Engineer: The target is a DUF4440 domain-containing protein from Mycobacteriales: MSPRMVLLVRLHQSEQHEREVAMPDHPGLIADVNHALGEAFARGDAAGVAAAYVHDAHLLPPDSPAVRGREAITRFWQAVIDSGAIGLALETTAIDVVGEIAREIGRGDLTVRKADGSTSTSRLKYVVFWTLTPDGWRYETDIWNADGEGQA

The starting design is a 65-residue minibinder: SKEAREAIYAGVIFLGNLGRKHGHLTKEEAREFMIEKEKEFRKKYGPEFLPMEEFKKKMEEALNR

Here is the predicted structure of the unmutated complex.
Amino acid sequence: MSPRMVLLVRLHQSEQHEREVAMPDHPGLIADVNHALGEAFARGDAAGVAAAYVHDAHLLPPDSPAVRGREAITRFWQAVIDSGAIGLALETTAIDVVGEIAREIGRGDLTVRKADGSTSTSRLKYVVFWTLTPDGWRYETDIWNADGEGQA
Amino acid sequence: SKEAREAIYAGVIFLGNLGRKHGHLTKEEAREFMIEKEKEFRKKYGPEFLPMEEFKKKMEEALNR
């Protein structure tokens, strides 16, 4: 075996080792949690929506006091769904990951079905602080408000 | 529980007031929507009702923001 062949084998082995210890794609994993939340919402599954949150999470809806903990967060989303909300699509616009914490800024489109069967969509803007748990990334704090046309 | 009731009210108020802010509902239509859903949810979610007067106070505070 030539010296060049030995070197190429050693370089290949080093590259395999580096691939085996590559850092996880944290932004992609966070996007997967947001996608799963949207799927649960489309099914009308408020408990599935709330599963994106840690047990002691803070939900900060507009025009209301904070909602604390997964049980109350489930009730919040159940009421929203039962009021006619049929879809929530989330789009990350900025994300910063520092260790086991992340801050996400994004946009949401909330779709509501009216009694006549027509739909309407409202834009939201949000910030989510994430924490990395043994089960993956989860919402720790979630705040949003309306994003779009002004009020009359 | 109290926390569960307040979360339900926050959900109803959020959705109704969002419709108003985006022009899907007038202020009066949003009020009517929120009252109707609160009445429905009293029946659906059980005996942990808040008084309607308390809900209406929270609703009006939100509609005036």

What does the site look like?

Analyst: It spans a target helix carrying Phe76, strands carrying Leu110, Ser122 and Trp144, and loops including the acidic Asp63. The binder's first helix supplies most of the contacts. All structures and binding changes here are computed, not measured.

Engineer: Would you keep K21R+H24K or drop it?

Analyst: Drop it; predicted binding suffers. Binder Arg21 retains the salt bridge to target Asp63 but loses lysine's contact with Ala146. In the binder's loop, Lys24 meets target Ser120 and Thr121 as histidine did. The lost packing may matter, though neither edit is isolated.

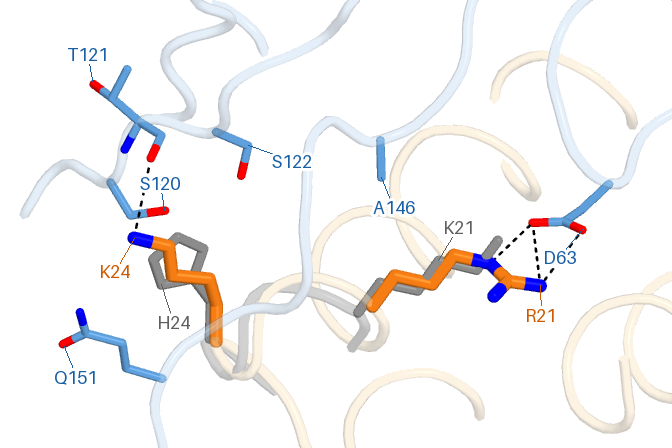
K21R+H24K near target Asp63, Ser120 and Ala146, with old side chains gray, new ones orange and target residues blue. In every panel, a dashed line is a polar contact in that particular model; some don't hold up in repeat predictions, and the text doesn't count them.

Engineer: Is A4E+H22W a stronger binder than the current lead?

Analyst: No, it is predicted to be weaker. Binder Glu4 gains a salt bridge to target Arg75 but approaches the negative Glu71. Binder Trp22 reaches target Gly148 and Glu149, giving up histidine's Ala146 contact and hydrogen bond to the Asp147 backbone. Either trade could be responsible.

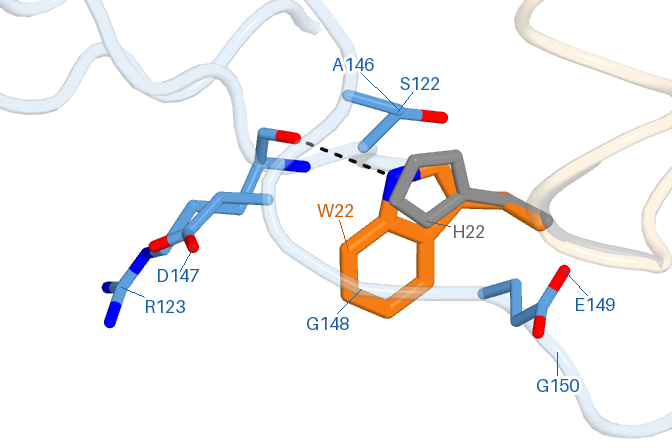
H22W beside target Ser122, Arg123 and Asp147.

Engineer: After R65E, does the binder attach better?

Analyst: No, far less well in the prediction. The binder's terminal arginine forms a salt bridge with target Asp63. Glutamate puts a negative charge there, probably turning attraction into repulsion.

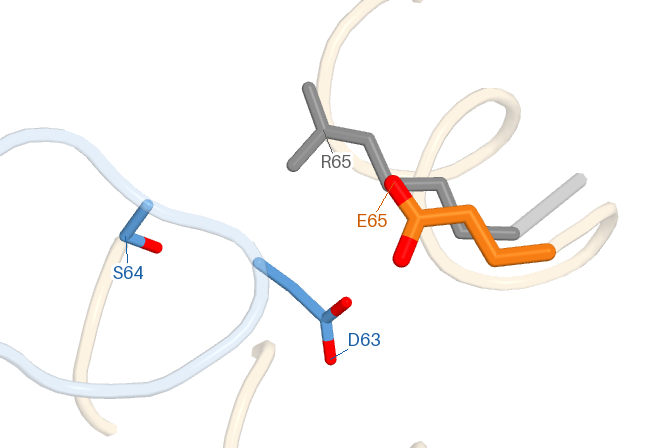
R65E beside target Asp63 and Ser64.

Engineer: What's the verdict on H24T?

Analyst: Unfavorable: weaker predicted binding. Binder His24 rests against target Ser120 and hydrogen-bonds to the Thr121 backbone. Threonine only grazes target Lys114 and Ser120, and seems too short to make that bond.

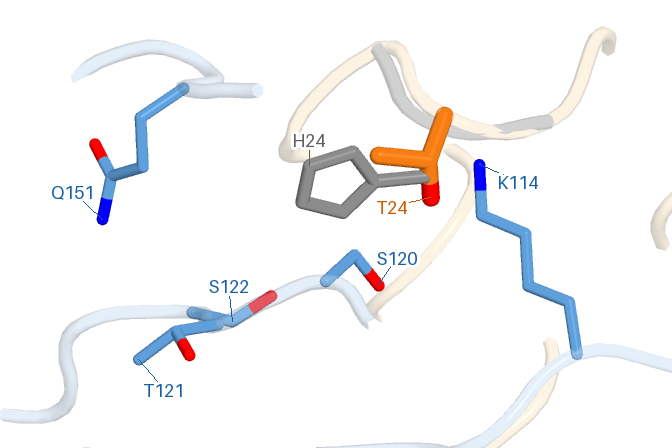
H24T near target Lys114, Ser120 and Thr121.

Engineer: Does A4F+N17Q leave binding unchanged?

Analyst: No, computed binding falls sharply. In the current lead, Ala4 touches target Arg75 and Asn17 hydrogen-bonds to target Asp63. Both replacements are larger, but the variant cannot be placed reliably, so contacts cannot explain the loss.

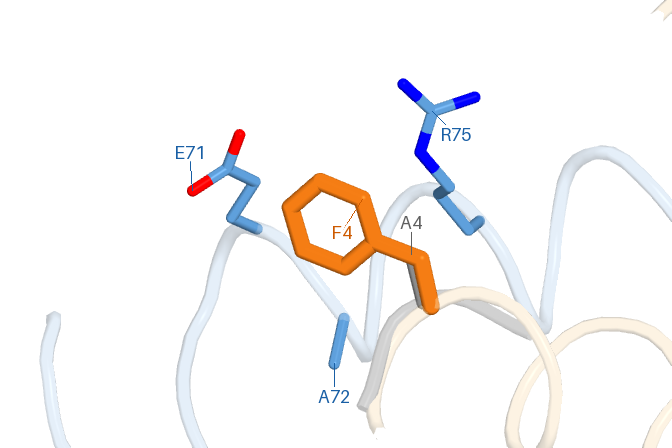
A4F with target Glu71, Ala72 and Arg75.

Engineer: Would F14Y strengthen the grip?

Analyst: No, it greatly weakens the modelled grip. Binder Phe14 sits in a hydrophobic pocket formed by target Pro62, Phe76, Val80, Leu110, Leu124 and Trp144. Tyrosine hydrogen-bonds to Trp144 but loses Val80 and Leu124, while binder Ile8 and Leu15 lose some of their old contacts. Accommodating the hydroxyl apparently costs more than the new bond repays.

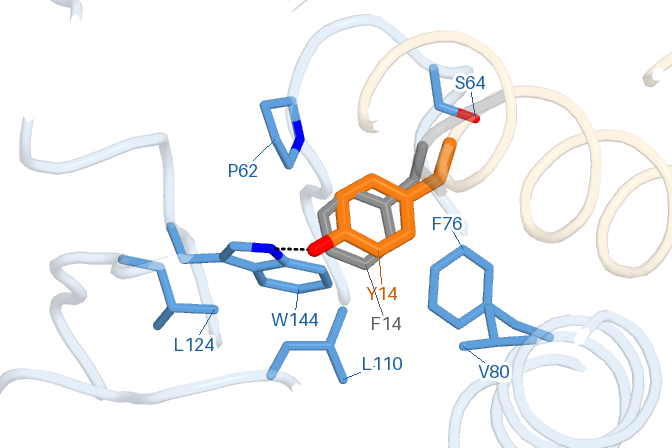
F14Y among target Phe76, Val80, Leu124 and Trp144.

Engineer: Keep or drop E3D+R20M+F33W?

Analyst: Drop it; predicted binding suffers badly. Binder position 3 still just brushes target Ala72, position 20 still has no lasting contact, and Trp33 lies against target Ser83 as phenylalanine did. The contacts leave this loss unexplained.

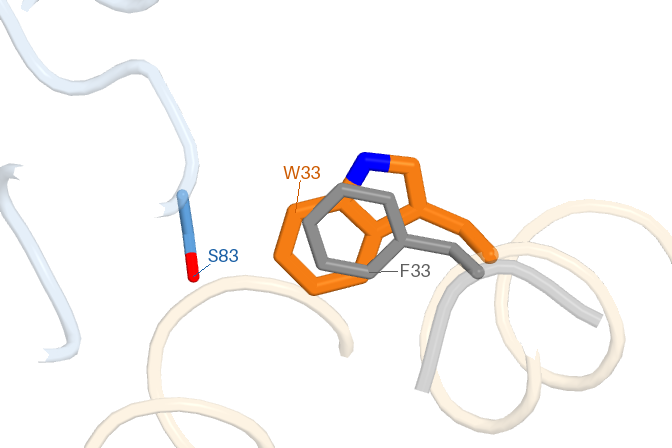
F33W beside target Ser83.

Engineer: Is A7M stronger than the current lead?

Analyst: No, it is expected to be much weaker. Binder Ala7 nestles against target Val67, Ala72 and Phe76. Methionine meets the same residues, adding bulk without new partners, which suggests a space suited to a small side chain.

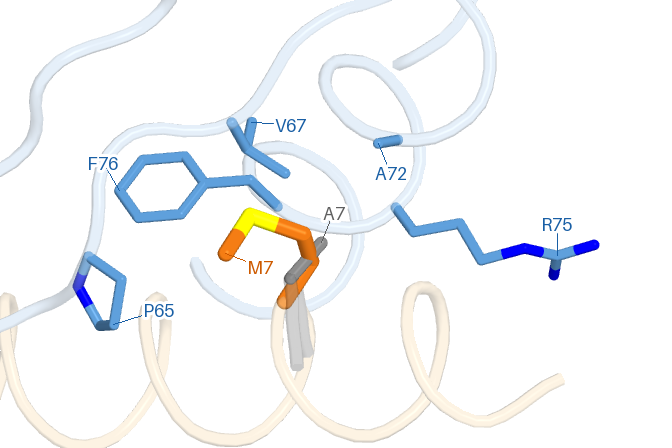
A7M among target Val67, Ala72 and Phe76.

Engineer: Does A7L+F14E+R65A attach better?

Analyst: No, predicted attachment is far poorer, with no dependable bound arrangement. The edits enlarge binder position 7, put a charge where Phe14 fills the hydrophobic pocket, and remove the arginine that pairs with target Asp63. Each is plausibly harmful, but this round cannot separate them.

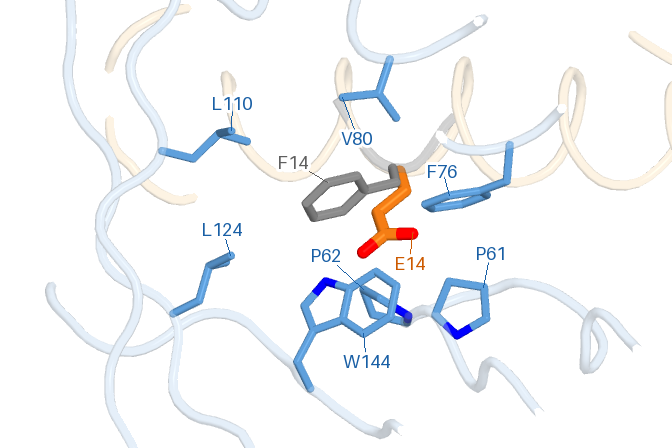
F14E, overlaid on the earlier design's pose, among target Phe76, Leu110 and Trp144.

Engineer: What's the verdict on F14Y+H22E?

Analyst: Unfavorable: much weaker predicted binding. Binder Tyr14 again loses target Val80 and Leu124. Binder Glu22 hydrogen-bonds to target Ser122 but forfeits histidine's bonds to the Arg123 and Asp147 backbones. Tyrosine alone already does badly, so glutamate's share is unclear.

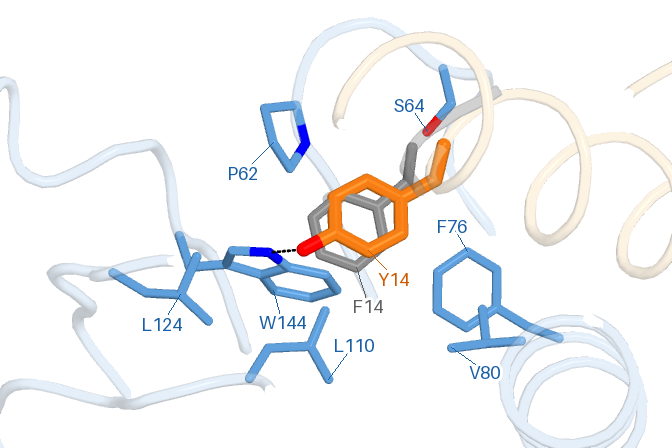
F14Y near target Pro62, Val80 and Trp144.

Engineer: Does K21R+H22Q leave binding unchanged?

Analyst: No, predicted binding goes up, and this becomes the current lead. Binder Arg21 keeps both target Asp63 and Ala146, and adds a backbone-to-backbone hydrogen bond with Gly150. Binder Gln22 leaves target Ala146 and bonds to the backbones of Arg123 and Gly148, the latter replacing Asp147. Since K21R also appears in a losing pair, the benefit may come from glutamine's flexible amide or from the combination.

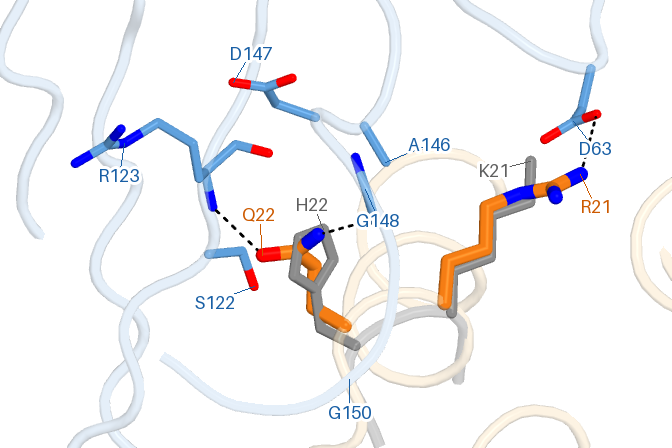
K21R+H22Q near target Asp63, Arg123, Gly148 and Gly150.

Engineer: Would F41I strengthen the grip?

Analyst: No, computed binding stays roughly where it was, so the current lead stands. On the binder's second helix, isoleucine keeps phenylalanine's contact with target Ala79 and loses Asp82. The aromatic ring appears dispensable.

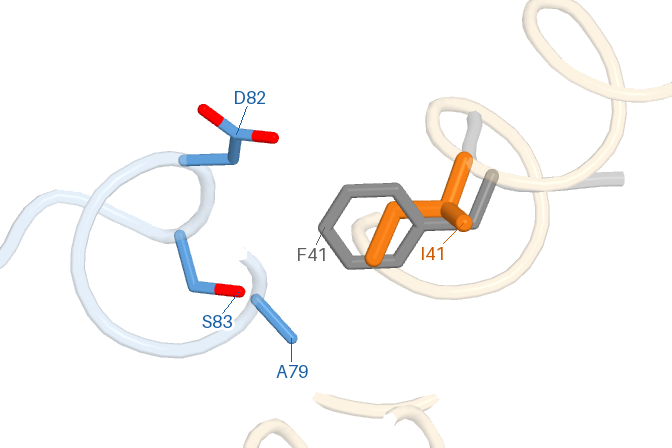
F41I beside target Ala79 and Asp82.

Engineer: Would you keep Y9F+H24K+F41I?

Analyst: Keep it; predicted binding improves, and all three edits carry forward. Binder Lys24 preserves histidine's hydrogen bonds to target Ser122 and the Thr121 backbone, adding one to Ser120. Binder Ile41 touches target Ala79 and Asp82, while position 9 has no stable contact either way. The extra bond may outweigh some packing lost elsewhere, but H24K also features in a losing pair, so context probably matters.

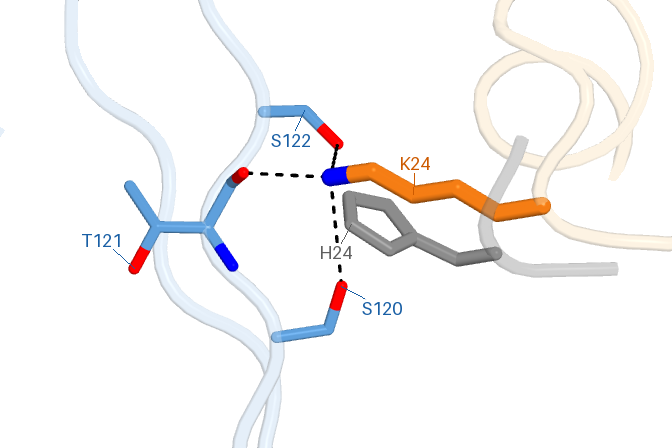
H24K alongside target Ser120, Thr121 and Ser122.

Engineer: Is A4F+N17Q+G19A a stronger binder?

Analyst: No, weaker by prediction. Binder Phe4 adds target Glu71 and Ala72 to its Arg75 contact, Gln17 keeps the bond to target Asp63, and position 19 remains unengaged. However, binder Leu15 loses target Ala85, and binder Phe33 loses target Ser83. The added bulk may shift how the helices sit.

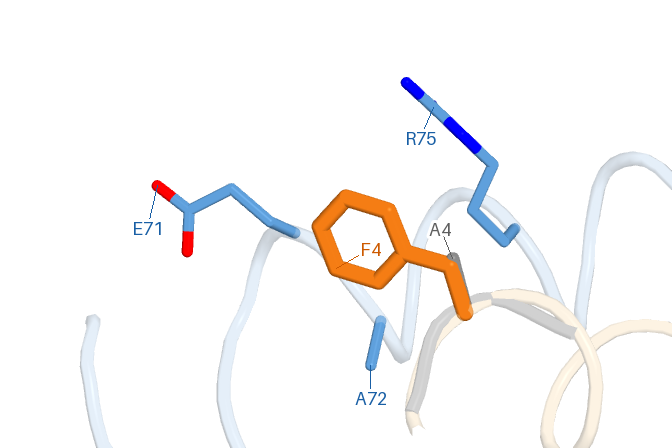
A4F beside target Glu71, Ala72 and Arg75.

Engineer: After A7F+A10E, does it attach better?

Analyst: No, it is predicted to attach far less well, and its placement is uncertain. Both binder alanines lie against target Phe76 in the current lead. A large ring and a charge probably fit that close, nonpolar contact poorly.

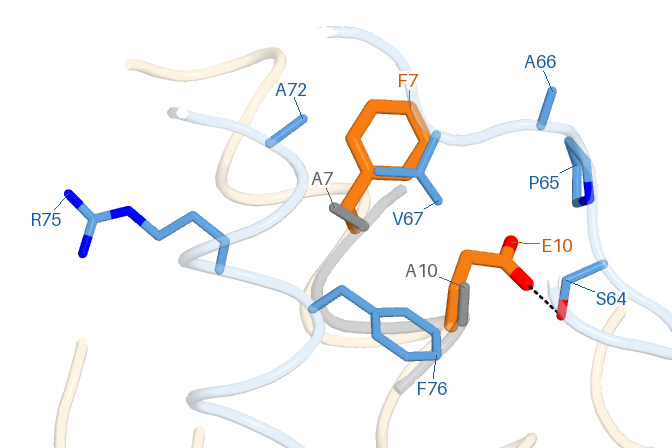
A7F+A10E with target Val67, Ala72 and Phe76.

Engineer: What's the verdict on E38L?

Analyst: Favorable: stronger predicted binding, making this the current lead. Neither glutamate nor leucine at this position in the binder's second helix consistently touches the target, so contacts don't explain the gain. Leucine might stabilize the binder's own fold.

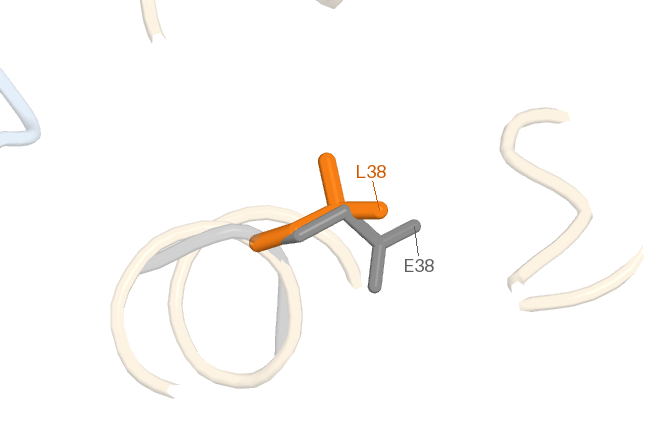
E38L, with no target residue near enough to draw.

Engineer: Which design is best overall?

Analyst: The one carrying Y9F+K21R+H22Q+H24K+E38L+F41I, predicted to bind far better than the start, with a confidently modelled interface: SKEAREAIFAGVIFLGNLGRRQGKLTKEEAREFMIEKLKEIRKKYGPEFLPMEEFKKKMEEALNR

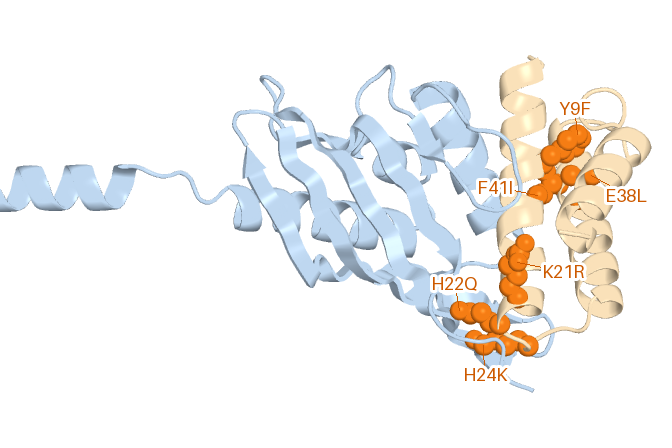
The final complex, with the target pale blue, the binder pale orange and side chains that differ from the start as orange spheres.

Engineer: So what does this target want from a binder?

Analyst: The predictions favor a closely fitting nonpolar helix face: binder Phe14 in the pocket around target Phe76 and Trp144, supported by binder Ile8, Leu15 and Leu18, with alanine at 7 and probably at 4 and 10.

Around that face, they favor polar partners. Binder Asn17, Arg21 and Arg65 gather at target Asp63, while binder Gln22 and Lys24, each gained in combination, hydrogen-bond along the target strand from Ser120 to Ser122. On the binder's second helix, Lys44 pairs with target Asp82, isoleucine suffices at 41, and leucine is preferred to glutamate at 38, outside the interface.

They disfavor bulk at binder position 7, added polarity at 14, a short threonine at 24 and a negative charge beside target Asp63.